Interviewer: We start with a nanobody, numbered sequentially along its chain, as is the target.

Starting design: EVQLVESGGGLVQAGGSLGLSCSASGLTSDTLGLGWYRQAPGKQREFVARISRRGRTKYADTVKGRFTISRDNAKNTVYLQMNSLKPEDTAVYYCSSFDIGGNDYWGQGTLVTVSS

Its target, a Lactococcus MmcQ/YjbR family DNA-binding protein: MEKQELIDFCLSLGPTYVDYPFKKNDGSTDTTVVRHLKNKKIFALISERPKDKKDPLKEEVDLIIALKQKPELSEELRENFKAIEPAWHVNKTHWNDVYINSDMEDESIQKLISQSYELIRPKK

Predicted complex (target, then binder):
Amino acid sequence: MEKQELIDFCLSLGPTYVDYPFKKNDGSTDTTVVRHLKNKKIFALISERPKDKKDPLKEEVDLIIALKQKPELSEELRENFKAIEPAWHVNKTHWNDVYINSDMEDESIQKLISQSYELIRPKK
Amino acid sequence: EVQLVESGGGLVQAGGSLGLSCSASGLTSDTLGLGWYRQAPGKQREFVARISRRGRTKYADTVKGRFTISRDNAKNTVYLQMNSLKPEDTAVYYCSSFDIGGNDYWGQGTLVTVSS
């Protein structure tokens, strides 16, 4: 699954939009966030992480999506998949980084995205 | 459909050993891990052991050092070797699995009786 396909799937879940809140010193951003339209909360953060930090052109990158998980599932996912690591950016509990094109199938990743979307969706 | 079938239960003397097997079918790429729970009469079902897709194991404190969980991925089978058995280990042992969708799957259970 490529980056644009990943973004398109996130946007397909319902009233959502992309945002770029994490700017670097040069004004650029590596991170695309996807938010619920109604409450403006982030349910997915999409980024590319260099495989080699010394690569000045970033030609080799890992595609990563950070997602919220149910508490009972969060650690179990890390235990079961190499693709899943604790999220770097989040002071919030039960967020994981999911490496795209690792040991988790694209369809399974889409289920995790849908779960994050629903967990953060406002309830009445 | 995920189906889990336990075998190997029976009567064993305290201090003895017993091996349980769980044959799994219908597992998917969404399956997280396989494990064992047990339920003694009049008690709540309790966690015993679990093994992840990556081979990482977890044990209840009450069985650490006595029980060993393992799996044979080619046979889709998980094993529970139970050593140094105590009367307190008497229970129905259930094979269990769950998936990333939050679905739980259970076998019918196999009875283990540890006599003093």

How does the nanobody sit?

Designer: Its CDR2 lies along target residues Glu75 to Lys82. CDR1 meets the target's Asn80, Phe81, Ser108 and Lys111, while CDR3 spans the helical surfaces around Leu73 and Leu112. All structures and outcomes here are computed, not measured.

Interviewer: How do K58Y and F98Y change binding?

Designer: They erode predicted binding. The tyrosines hydrogen-bond to the target's Glu79 and Glu76 respectively, but position 58 loses its salt bridge to Glu75, and position 98 its packing against Leu73. The new bonds apparently don't cover those losses.

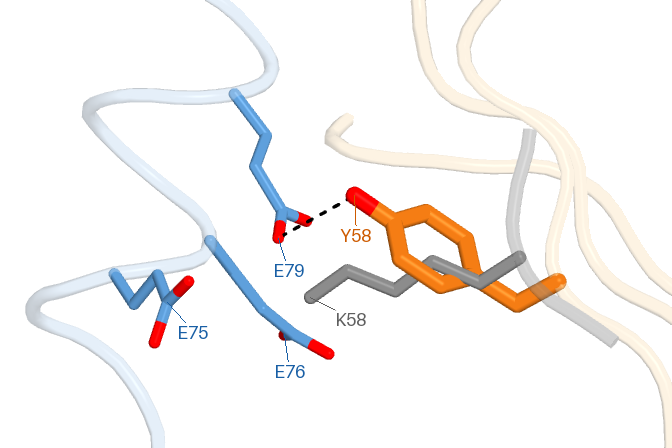
K58Y, with the old side chain gray, the new one orange, and target Glu75, Glu76 and Glu79 blue. Each close-up shows one of several predicted models, with close polar atoms joined by dashes; the text follows the consensus of the predictions, so the two can differ.

Interviewer: Is binding preserved, improved or reduced following R50N and R53T?

Designer: Greatly reduced, in the prediction. Binder Arg50 forms a salt bridge with target Glu76, and binder Arg53 rests against target Asn80 and Phe81. With both shortened and neutral, no reliable placement emerges.

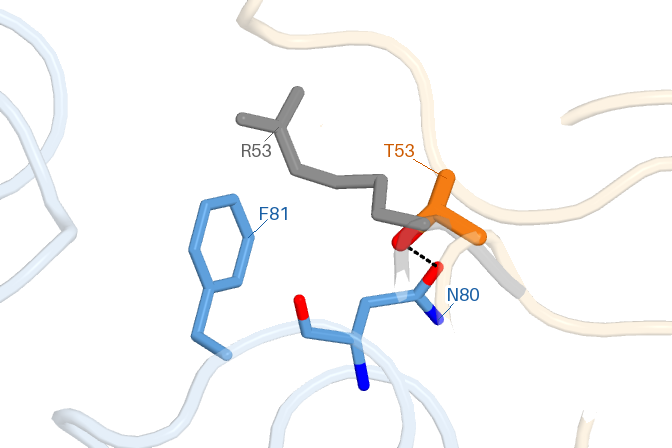
R53T beside target Asn80 and Phe81.

Interviewer: Would you rate R54L with I100W as positive, negative or null for affinity?

Designer: Negative, as modelled. Tryptophan reaches more of the target, including Leu73 and Leu77, but position 100 loses its backbone hydrogen bond to Gln115. Leucine cannot make binder Arg54's bond to the target's Arg78 backbone, although binder Arg56 picks one up.

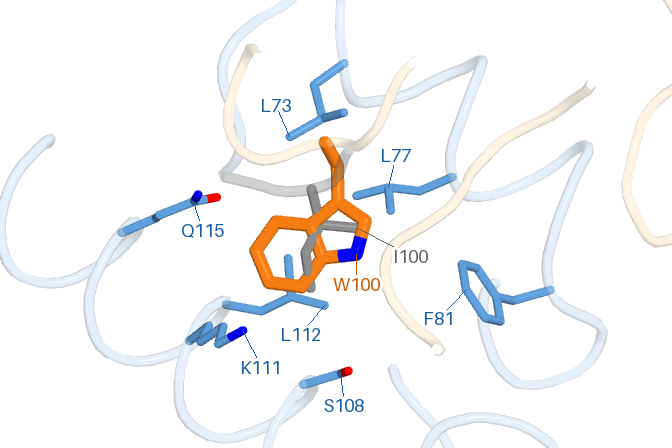
I100W among target Leu73, Leu77, Lys111, Leu112 and Gln115.

Interviewer: Do R56S and D99L damage binding?

Designer: They do; predicted binding suffers badly. Binder Arg56 only grazes target Glu79, and binder Asp99 grazes target Leu73, yet the variant has no dependable pose. Such faint contacts don't explain the drop.

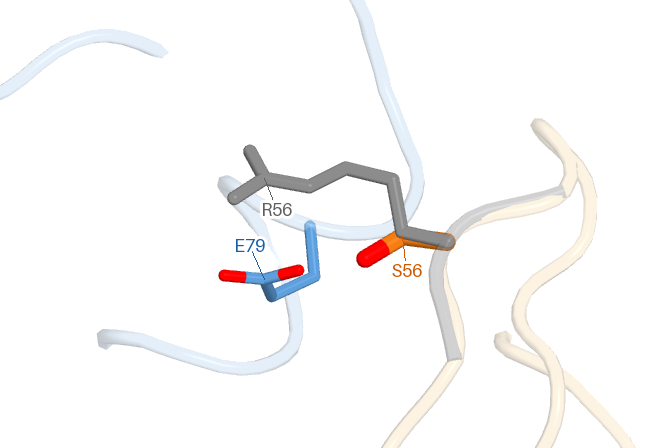
R56S near target Glu79, with the variant laid onto the earlier design's pose.

Interviewer: What do L32W and F98H do to binding?

Designer: They are expected to weaken it. Tryptophan keeps leucine's contacts with target Asn80 and Phe81 and adds Leu73, Glu76 and Leu77. Histidine, however, scarcely reaches Leu73 and Glu76, where phenylalanine packs. Either substitution could be responsible.

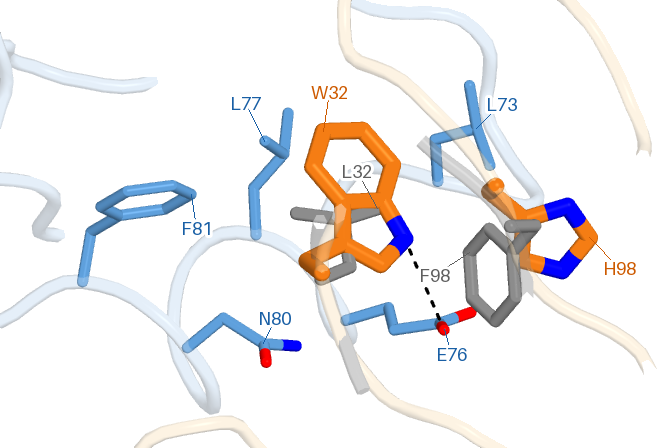
L32W and F98H with target Leu73, Glu76, Leu77, Asn80 and Phe81.

Interviewer: Does binding hold, rise or fall with L32N and I100L?

Designer: It is predicted to fall steeply, with no trustworthy pose. Asparagine puts a polar amide where leucine meets target Phe81, and I100L reshapes the side chain lying against target Ser108, Lys111 and Leu112. This step can't separate their effects.

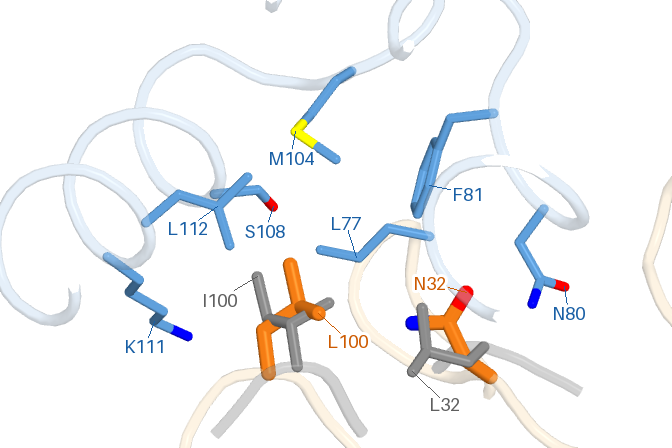
I100L and L32N with target Asn80, Phe81, Ser108, Lys111 and Leu112.

Interviewer: How do you rate L32H with F98K?

Designer: Null for predicted affinity, most likely, so neither is kept. Histidine retains the packing on target Asn80 and Phe81 and adds a hydrogen bond to Asn80. Lysine still lies against target Leu73 and forms a salt bridge with Glu76. Each plausibly covers its predecessor's job.

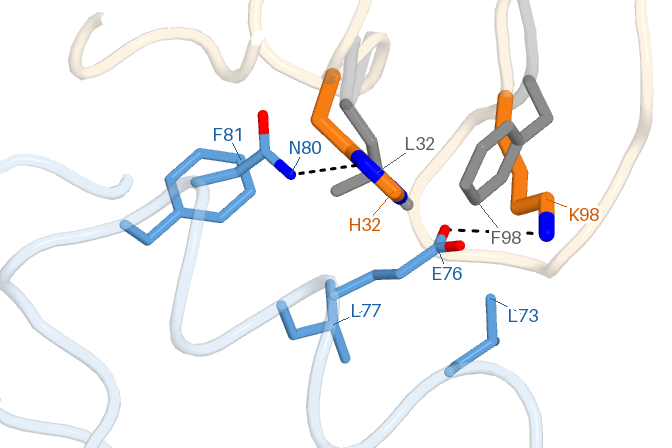
L32H and F98K with target Leu73, Glu76, Asn80 and Phe81.

Interviewer: Is there any harm in R50P with S52R?

Designer: Yes, modelled binding suffers severely, and the placement is uncertain. Proline removes the charge that pairs with target Glu76 and may distort the binder's strand. Arginine may crowd the spot where little serine bonds to the target's Glu79 backbone.

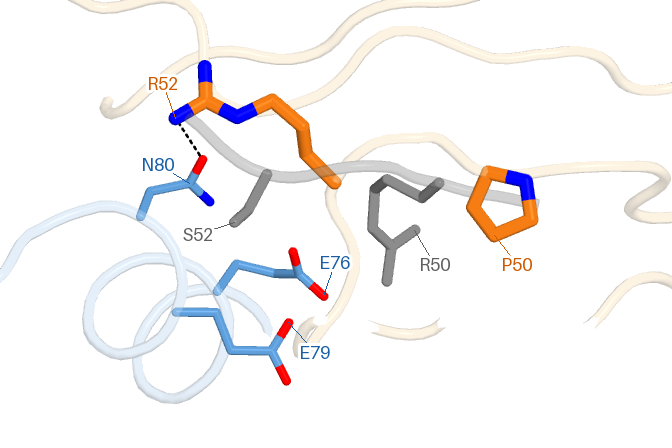
S52R and R50P near target Glu76, Glu79 and Asn80.

Interviewer: Briefly, how do R50I and K58N affect binding?

Designer: They sharply erode computed binding, leaving no convincing pose. Binder Arg50 and Lys58 pair with target Glu76 and Glu75, so this acidic patch probably needs positive charge opposite it.

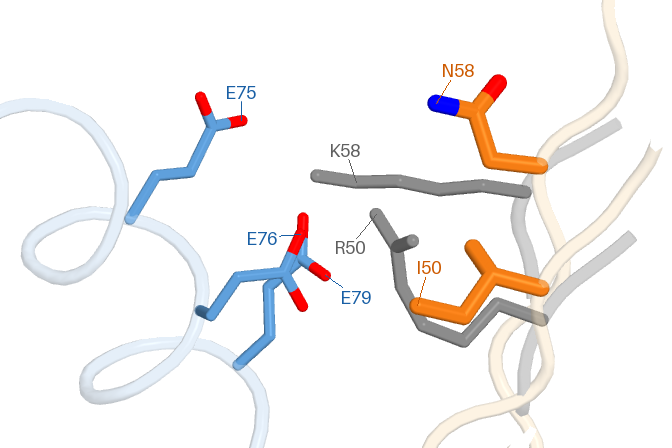
K58N and R50I facing target Glu75, Glu76 and Glu79.

Interviewer: And L32E alone: preserved, improved or reduced?

Designer: Predicted binding is much reduced, and no settled arrangement appears. Leucine nestles against target Asn80 and Phe81. A carboxylate there would probably be costly to shield from water, and target Glu76 nearby could repel it.

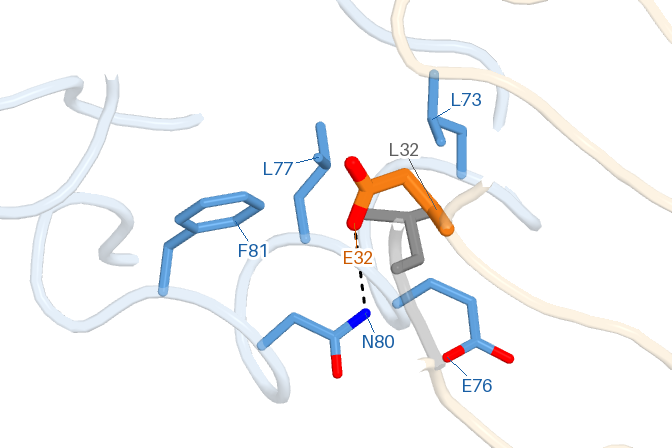
L32E among target Leu73, Glu76, Leu77, Asn80 and Phe81.

Interviewer: Is G101R positive, negative or null?

Designer: Null, the prediction suggests. Glycine just brushes target Gln115. Arginine gains a backbone hydrogen bond to target Lys70 and leans on Lys111, but bringing two positive charges together may cancel the benefit.

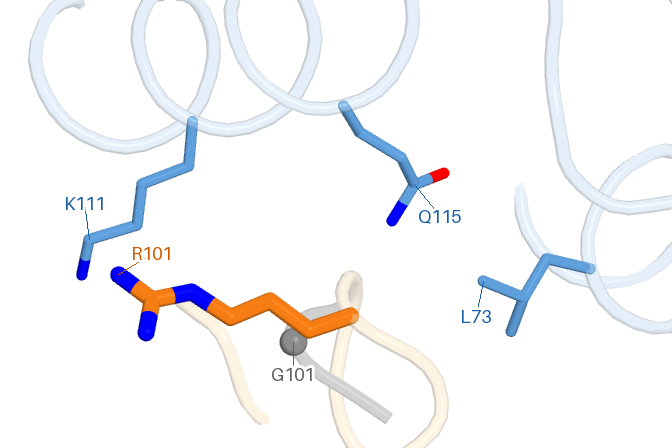
G101R near target Leu73, Lys111 and Gln115.

Interviewer: Does S52G damage binding?

Designer: It does; binding is expected to suffer. Serine hydrogen-bonds to the target's Glu79 backbone and fits against Glu79 and Asn80. Glycine keeps only a glancing touch on Asn80, and binder Arg54 loses contact with target Phe81. That small hydroxyl seems to help seat the loop.

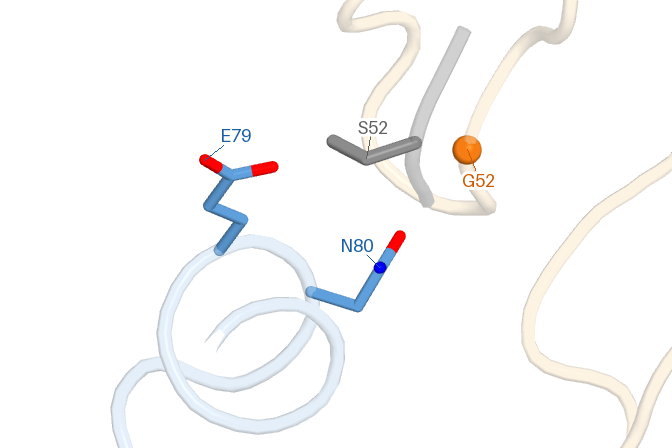
S52G beside target Glu79 and Asn80.

Interviewer: What difference does D104T make?

Designer: It leaves predicted binding as is. Neither aspartate nor threonine makes lasting contact with the target from this position.

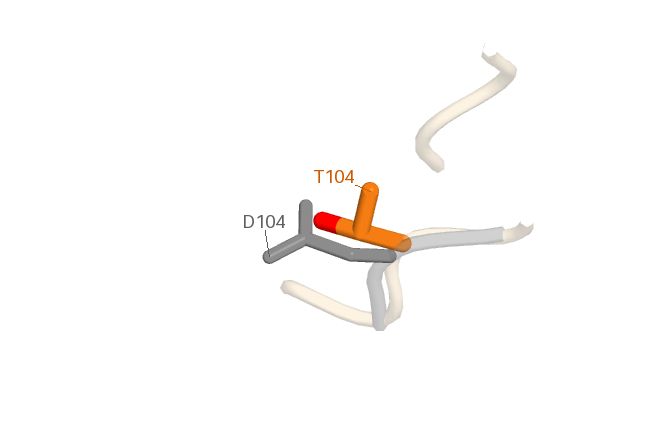
D104T, with no target residue close enough to be drawn.

Interviewer: Where does binding go with L32T and K58Y?

Designer: Down, in the prediction, and the pose is unclear. Threonine offers target Phe81 less nonpolar surface than leucine, and tyrosine lacks the charge for lysine's salt bridge to target Glu75. The working design is still the starting one.

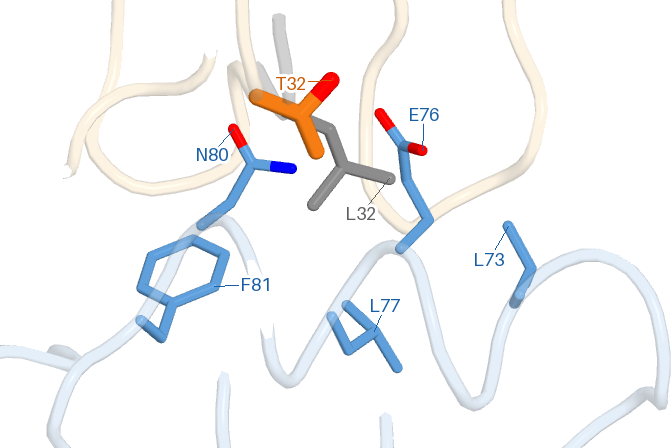
L32T near target Leu77, Asn80 and Phe81.

Interviewer: What's your rating for R56I?

Designer: Positive for predicted affinity, and it enters the working design. Isoleucine packs against target Glu79, which arginine only skims. Binder Arg50 switches its salt bridge from target Glu76 to Glu79, binder Leu32 trades target Phe81 for Glu76, and the binder's Gly101 backbone bonds to target Lys70. A compact hydrophobic group may suit glutamate's carbon stem, though the gain could also come from these wider shifts.

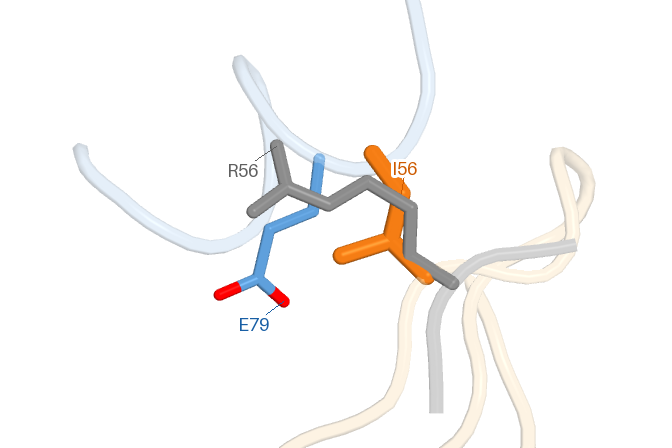
R56I beside target Glu79.

Interviewer: On that background, does S29T hurt?

Designer: It doesn't; modelled binding is stable. Serine lightly touches target Phe81, Glu105 and Ser108. Threonine settles against Glu105, apparently adding too little to matter, and isn't kept.

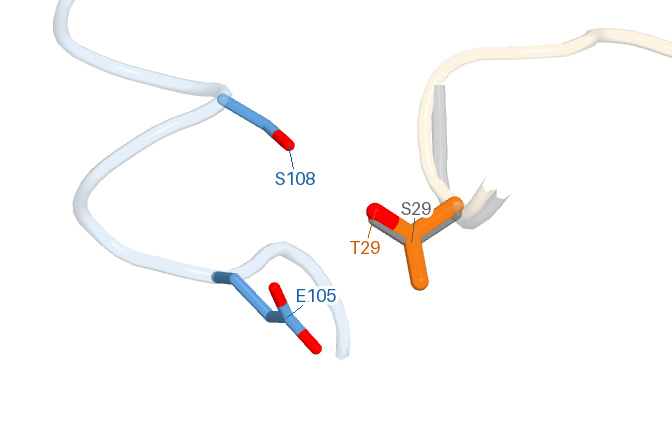
S29T with target Glu105 and Ser108.

Interviewer: How does S29H change things?

Designer: It leaves computed binding about where it is. Histidine also replaces serine's faint contacts with packing on target Glu105, suggesting a tolerant edge position. Serine stays.

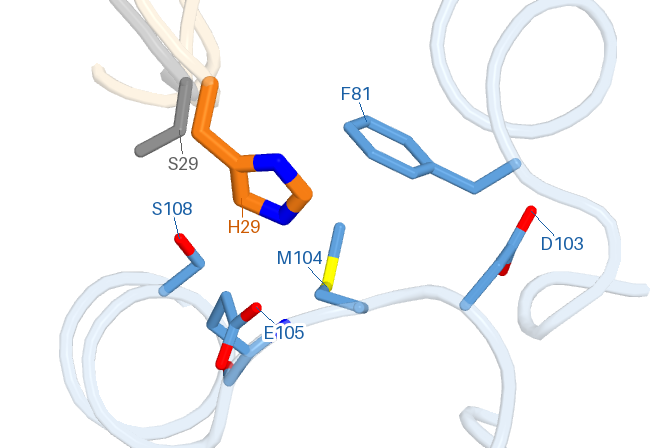
S29H near target Phe81, Glu105 and Ser108.

Interviewer: Is binding preserved, improved or reduced by F98K with G101N?

Designer: Improved, as modelled, and both join the working design. Binder Phe98 by now hardly reaches target Leu73 and Glu76, whereas lysine packs against Leu73. Asparagine keeps the backbone bond to target Lys70 and adds a hydrogen bond to Gln115, without bringing a positive charge near Lys111. Neither is tried alone, so the credit goes to the pair.

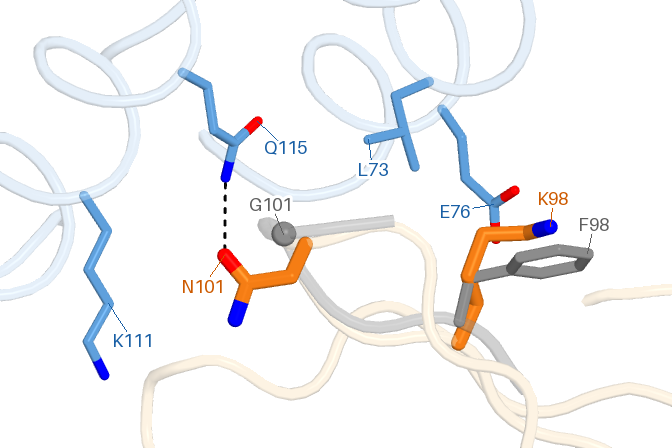
G101N and F98K with target Leu73, Glu76, Lys111 and Gln115.

Interviewer: And R50K: positive, negative or null?

Designer: Most likely null for predicted affinity, so arginine stays. Lysine keeps the salt bridge to target Glu79 but loses the packing on Glu76, while binder Arg54 gains contact with Glu79. Charge seems to matter more here than exact shape.

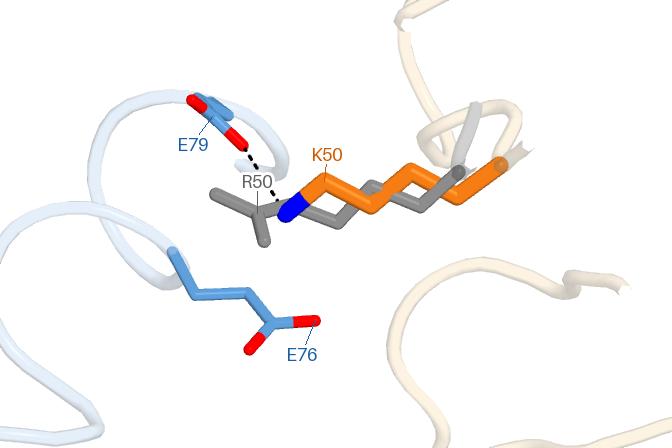
R50K facing target Glu76 and Glu79.

Interviewer: Which design comes out best overall?

Designer: The one carrying R56I, F98K and G101N. Its predicted binding is far better than the starting design's, with moderate confidence in the modelled interface.

Final design: EVQLVESGGGLVQAGGSLGLSCSASGLTSDTLGLGWYRQAPGKQREFVARISRRGITKYADTVKGRFTISRDNAKNTVYLQMNSLKPEDTAVYYCSSKDINGNDYWGQGTLVTVSS

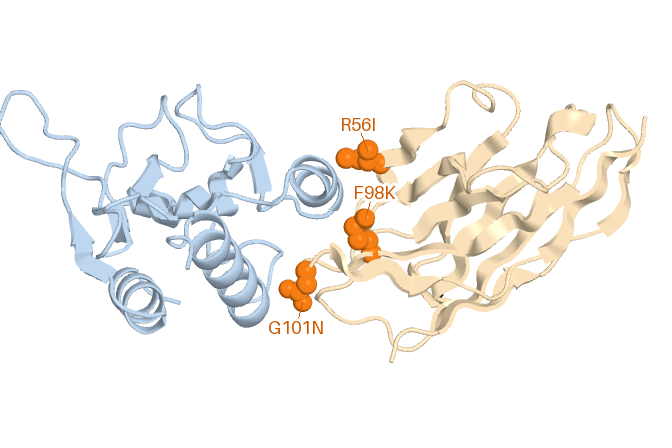
The whole final complex, with the target pale blue, the binder pale orange, and side chains that differ from the start as orange spheres.

Interviewer: So what does this target want from a binder?

Designer: The predictions favor positive side chains at binder positions 50 and 58, facing the target's Glu75, Glu76 and Glu79. Alongside them, they favor a small hydrogen-bonding serine at 52 and a hydrophobic isoleucine at 56. Binder Leu32, Arg53 and Arg54 cover target Asn80 and Phe81, while binder Asp30 and Ile100 meet target Ser108 and Lys111. In CDR3, the favored combination is lysine at 98, lying against target Leu73, with a neutral amide at 101, bonding to target Gln115.

They disfavor an acid at binder position 32 and glycine at 52, each shown alone. Removing the charge at 50 or 58, or placing a small polar residue at 32, also fares poorly, though only paired substitutions test that. Extra bulk is no guarantee either: both tryptophans touch more of the target, yet the designs carrying them are predicted to bind less well.